The target was RNase H from Bacillaceae: MEMMNNSVKILLQTLEEELLKPEVRQSEERLNQLLADDFQEIGSSGRLFDKQDVLDRLPSEKPPKMILSNFSGRELAKDVALTTYSVHHQDKEKYTLRSSIWKKDTSGWRMTFHQGTITSKP

The starting binder was a nanobody, with residues numbered sequentially along each chain: QVQLQESGGGLVQAGSSLRLACAATGSISSFHKMGWYRQAPGKQRGMVAIIYKNGLIKYADSVKGRFTISRDNAKNTVYLQMNSLKPEDTATYYCHAANRVRRGGYWDFDDYWGQGTQVTVSS

The two are predicted to dock like this:
Amino acid sequence: MEMMNNSVKILLQTLEEELLKPEVRQSEERLNQLLADDFQEIGSSGRLFDKQDVLDRLPSEKPPKMILSNFSGRELAKDVALTTYSVHHQDKEKYTLRSSIWKKDTSGWRMTFHQGTITSKP
Amino acid sequence: QVQLQESGGGLVQAGSSLRLACAATGSISSFHKMGWYRQAPGKQRGMVAIIYKNGLIKYADSVKGRFTISRDNAKNTVYLQMNSLKPEDTATYYCHAANRVRRGGYWDFDDYWGQGTQVTVSS
Repeated sequence: MEMMNNSVKILLQTLEEELLKPEVRQSEERLNQLLADDFQEIGSSGRLFDKQDVLDRLPSEKPPKMILSNFSGRELAKDVALTTYSVHHQDKEKYTLRSSIWKKDTSGWRMTFHQGTITSKP
Repeated sequence: QVQLQESGGGLVQAGSSLRLACAATGSISSFHKMGWYRQAPGKQRGMVAIIYKNGLIKYADSVKGRFTISRDNAKNTVYLQMNSLKPEDTATYYCHAANRVRRGGYWDFDDYWGQGTQVTVSS
């Protein structure tokens, strides 16, 4: 397991932060670019959501105020990365720990997996 | 209260076709997604086909090109046309519908399942 190149780490942190922005979460086009076709997410309810479930859900959702912190990234294999971070949900004083798997293809990095876990504090 | 009832199963020879129907007691146009799942004895229930509210369709790799999902909103019915049936398609087929729901600050689904219809494909 190798330490991630710093420019890749910064890029993936930027992409994770982009996914928290209201304008991105309301853009089917941008979400389509950032999520892999085989994307899956385990939601806080314990349910599995696929890419289409997320594309249909996020634009109709009121954008929450979320702040990312404690970002870490590491390379799992060539063009495959794991990111982990904390999110502060400001409107409810709620925190989640997040993890994502990203894969790079010819068009760039796309998220293939995401899971959030509720925690009392980061 | 939404109720789903499958029909059209049976015993057929390999290479045959069957058409399953899933009739709903309520409007199907409001569901986020509907679909078909199947379960063979000793196996976990697996996705066969999903049709989303916007008309997007997803198939399991094992059935692509042979099965076709469709819906008729006026009849509140979803269909599964199964062509070129193989013995490995033998299973109980379940109709499924889901709505998005918010529970305690989390997204979830309300799921609705039929009781299942048996499809048996002999070699």

All structures and effects on binding described here were computed, not measured.

## Position 106

The variant with Y to K at position 106 was predicted to bind far less avidly than the baseline, the starting design. In the binder's CDR3, Y106 had rested against target S44, S45 and I118. With lysine, no reliable complex emerged, suggesting that a flexible, charged chain substituted poorly for the ring.

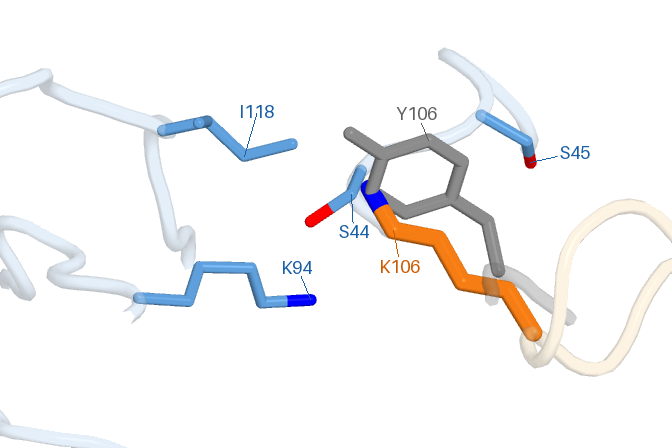
Y to K at position 106, overlaid on the baseline pose near target S44, S45 and I118, with the old side chain gray, the new one orange and target residues blue. Dashes in these pictures mark polar contacts in a single prediction; the text counts only contacts that most of the models share.

## Positions 54 and 108

Two swaps, N to P at position 54 and D to G at position 108, brought a steep decline in predicted binding. Binder N54, in CDR2, had only grazed target Q52, whereas D108, in CDR3, had touched target S45 and formed a salt bridge with R47. Glycine removed that charge and proline may have strained CDR2, but the variant's uncertain placement left the cause open.

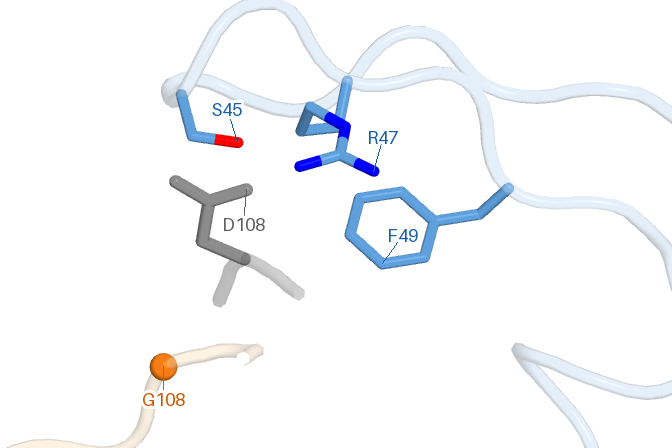
D to G at position 108, overlaid on the baseline pose near target S45 and R47.

## Positions 56 and 108

Swapping L to Y at position 56 and D to E at position 108 rendered the binder less potent in the model. The CDR2 tyrosine lay against target Q52, as leucine had, and binder N54 gained a hydrogen bond to target D56. Glutamate still touched target S45 but lost the bridge to R47. Side-chain length may therefore have mattered alongside charge, though neither swap was tested alone.

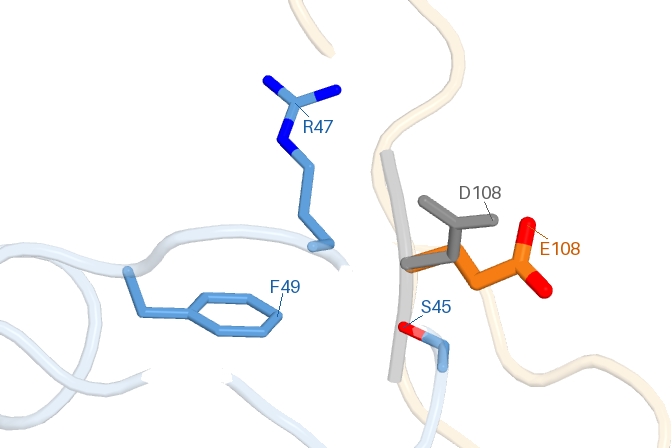
D to E at position 108, beside target S45 and R47.

## Position 54

The variant with N to D at position 54 was expected to bind much less avidly than the baseline. It could not be placed dependably, and the asparagine's faint contact with target Q52 did little to explain why. Repulsion from the nearby target D56 was one possibility.

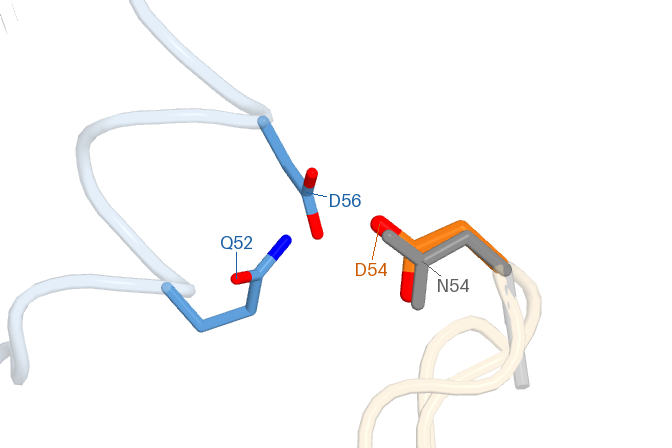
N to D at position 54, overlaid on the baseline pose near target Q52 and D56.

## Position 58

Changing K to Y at position 58 caused a large fall in computed binding. Binder K58, in CDR2, had formed a salt bridge with target D50. Neutral tyrosine could not supply that pairing, which probably explained why no trustworthy binding mode was found.

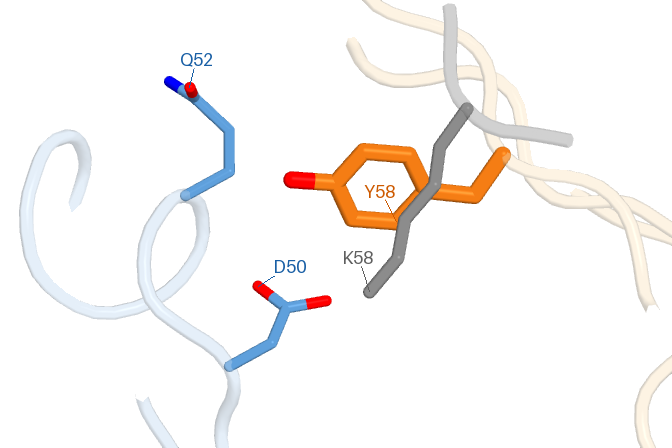
K to Y at position 58, beside target D50 and Q52.

## Positions 52 and 107

Together, Y to K at position 52 and W to E at position 107 made the binder far less potent by prediction. Binder Y52, in CDR2, had hydrogen-bonded to target D50 and leaned on Q52. Binder W107, in CDR3, had covered target F49, R57 and E61, with hydrogen bonds to E61 and, through its backbone, S45. The new complex was unresolved; losing either ring, or placing an acid near E61, could have contributed.

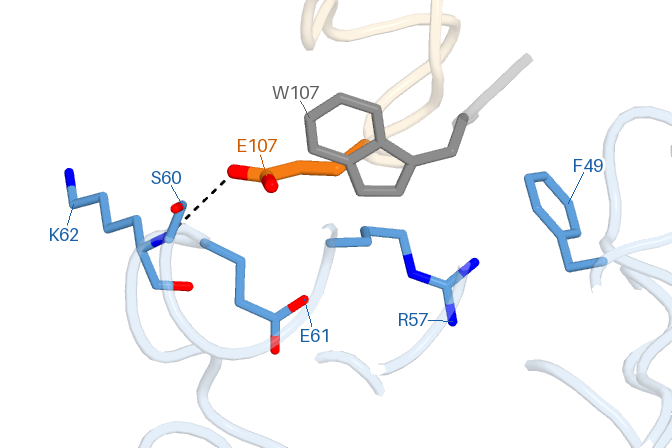
W to E at position 107, among target F49, R57 and E61.

## Positions 52 and 107 again

The variant with Y to T at position 52 and W to S at position 107 was likely to bind far less avidly than the baseline. Its orientation remained doubtful although no charge had been added. The short side chains may have fallen short of target D50 and E61, but their effects could not be separated.

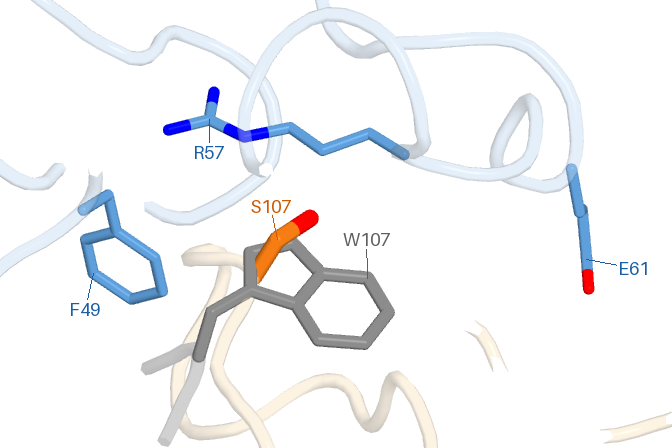
W to S at position 107, among target F49, R57 and E61.

## Position 111

A swap of D to N at position 111 produced a sharp decline in modelled binding, with no credible placement. Binder D111, in CDR3, had provided a second salt bridge to target R47. Asparagine has nearly the same shape, so the missing charge was the likeliest cause.

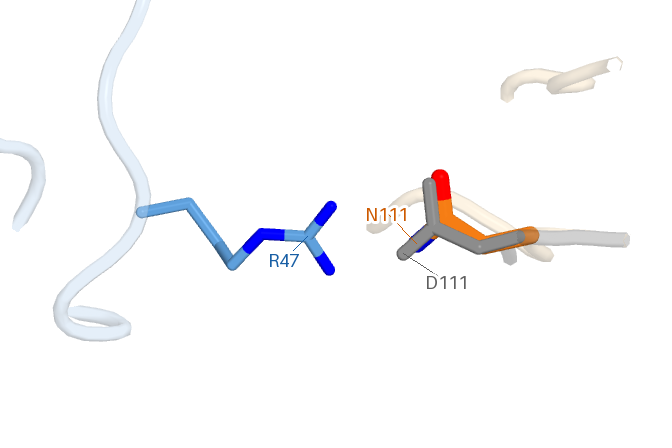
D to N at position 111, overlaid on the baseline pose near target R47.

## Position 108

Swapping D to Y at position 108 left the binder much less potent in the prediction, and its position on the target unclear. This swap isolated the position, supporting the inference that a short acid suited target S45 and R47 better than a bulky, neutral ring.

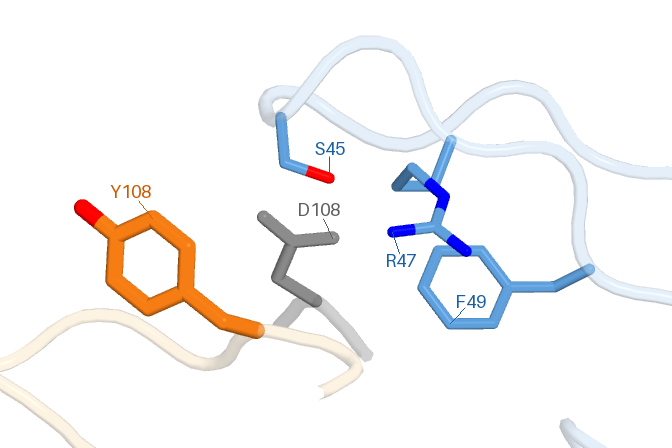
D to Y at position 108, overlaid on the baseline pose near target S45 and R47.

## Positions 52 and 109

The variant with Y to H at position 52 and F to Y at position 109 was predicted to bind far less avidly than the baseline. Binder F109, in CDR3, had nestled against target R47, F49 and D53, its backbone hydrogen-bonded to R47. An added hydroxyl might have crowded that site, or histidine might have missed target D50. The model was too uncertain to distinguish these.

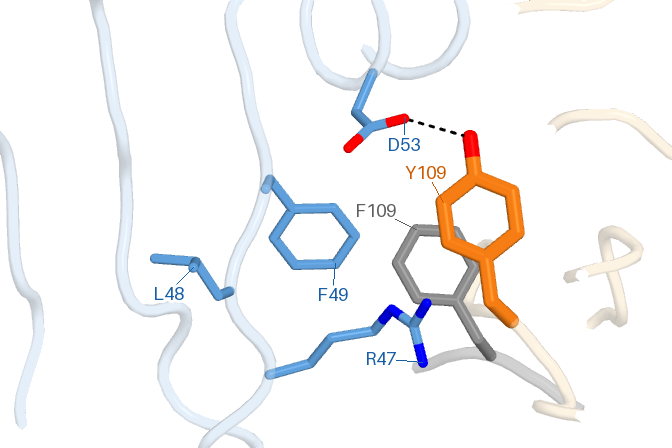
F to Y at position 109, among target R47, F49 and D53.

## Positions 56 and 105

Changing L to N at position 56 and G to D at position 105 improved predicted binding. Asparagine kept leucine's contact with target Q52 and added a hydrogen bond, as two amides readily can. In CDR3, glycine had made no lasting contact, while aspartate formed a salt bridge with target K92. Either gain may have outweighed binder W107's lost contact with target F49. Both swaps entered the new baseline.

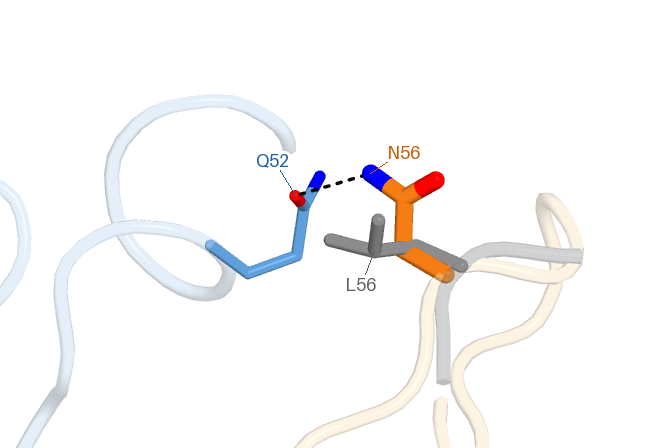
L to N at position 56, beside target Q52.

## Positions 52 and 108

Combining Y to H at position 52 with D to L at position 108 rendered the binder far less potent in the model, without a convincing complex. Leucine could not pair with target R47, and histidine may have disturbed the bond to target D50. Binder position 52 was never changed alone, so its share remained unknown.

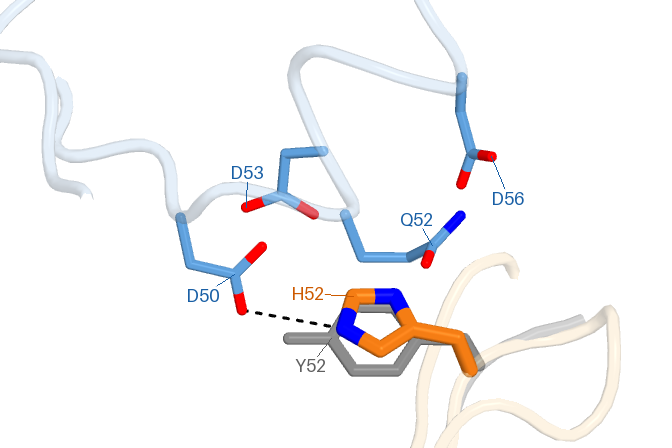
Y to H at position 52, near target D50 and Q52.

## Positions 58 and 107

The variant with K to R at position 58 and W to N at position 107 was likely to bind about as well as the baseline. Arginine preserved the salt bridge to target D50. Asparagine retained tryptophan's contact with target R57 and hydrogen bond to E61, and recovered the F49 contact and backbone bond to S45, while binder D108 slipped off S45. A large ring at 107 thus seemed dispensable in this combination. Neither swap was kept.

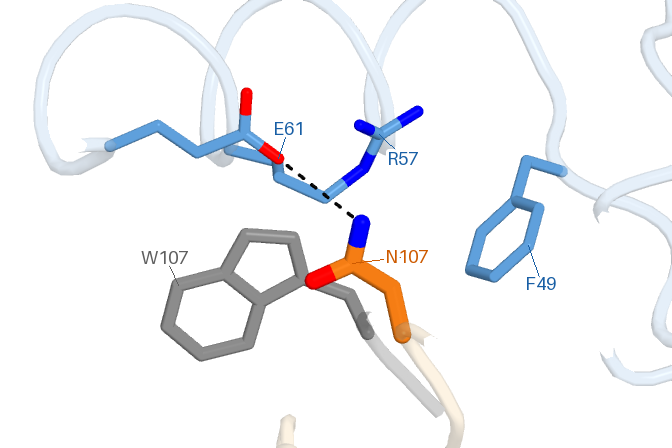
W to N at position 107, among target F49, R57 and E61.

## Positions 33 and 108

Swapping K to R at position 33 and D to H at position 108 led to a large drop in computed binding and an unsettled complex. Binder K33, in CDR1, had formed a salt bridge with target D53. Arginine kept the charge, whereas histidine removed an acid facing target R47. That made position 108 the stronger suspect, without clearing the bulkier arginine.

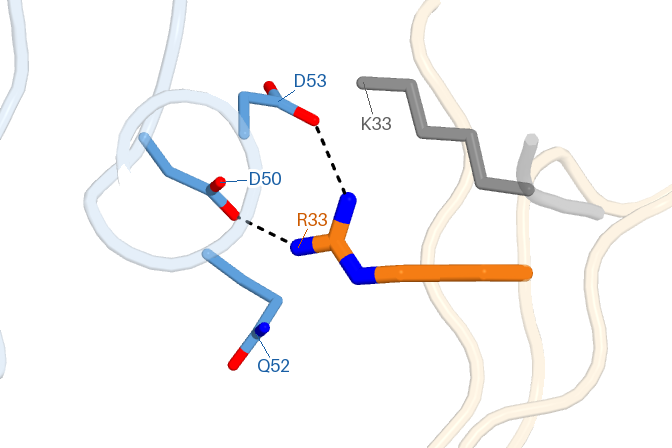
K to R at position 33, near target D50, Q52 and D53.

## Position 100

A swap of R to L at position 100 made the binder more potent by prediction. In CDR3, arginine had hydrogen-bonded to the backbone of target D56 and lain against R57, a like charge. Leucine fitted against target F49, D56 and R57. Binder H32, in CDR1, gained a hydrogen bond to target D56 and W107 regained F49, although F109 lost its backbone bond to R47. Better nonpolar packing and less repulsion plausibly explained the gain, and this variant became the baseline.

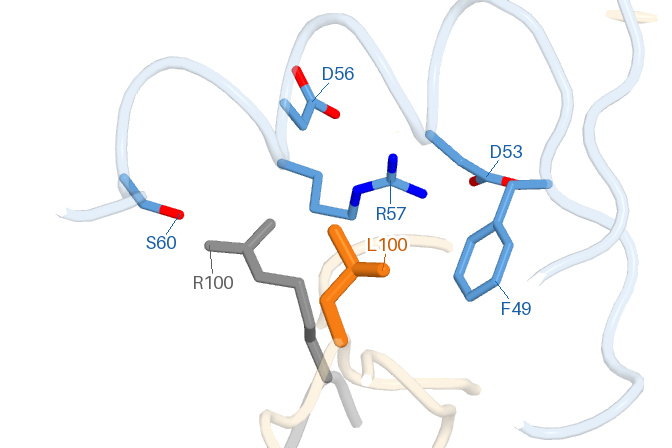
R to L at position 100, among target F49, D56 and R57.

## Position 100 again

The variant with L to Y at position 100 was expected to bind less avidly than the baseline. Tyrosine touched target D53, D56 and R57 and hydrogen-bonded to D53, but lost F49. Like arginine, it apparently offered a polar bond worth less than leucine's fit against that ring.

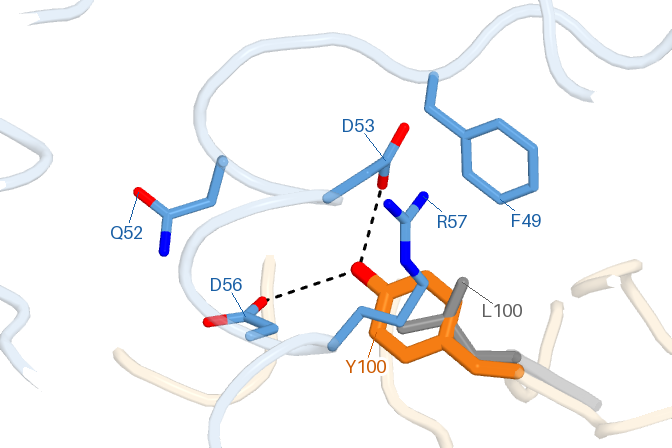
L to Y at position 100, near target F49, D53, D56 and R57.

## What the predictions favored

The best design carried L to N at position 56, R to L at position 100 and G to D at position 105: QVQLQESGGGLVQAGSSLRLACAATGSISSFHKMGWYRQAPGKQRGMVAIIYKNGNIKYADSVKGRFTISRDNAKNTVYLQMNSLKPEDTATYYCHAANLVRRGDYWDFDDYWGQGTQVTVSS

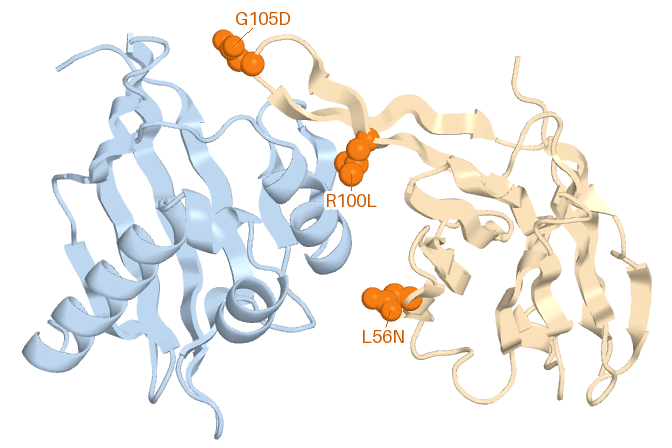
The final complex, with the target pale blue, the binder pale orange and the changed side chains as orange spheres.

This design had a confidently modelled interface and was predicted to bind far better than the start, although binder R102 sat close to the like-charged target K92.

The predictions favored matching the target's charges: aspartates at binder positions 108 and 111 for target R47, a basic side chain at 58 for D50, and K33 for D53. Binder N56 and D105, facing target Q52 and K92, were favored as a pair.

Packing favored leucine at binder position 100 against target F49 and tyrosine at 106 against the S44 and S45 loop. Binder Y52 and F109 seemed worth keeping, though they were changed only in combinations, while 107 accepted asparagine alongside R58. The swaps to avoid were those that removed the salt-bridging charges, put an acid at 54 or lysine at 106, or traded leucine's fit at 100 for a larger, more polar side chain.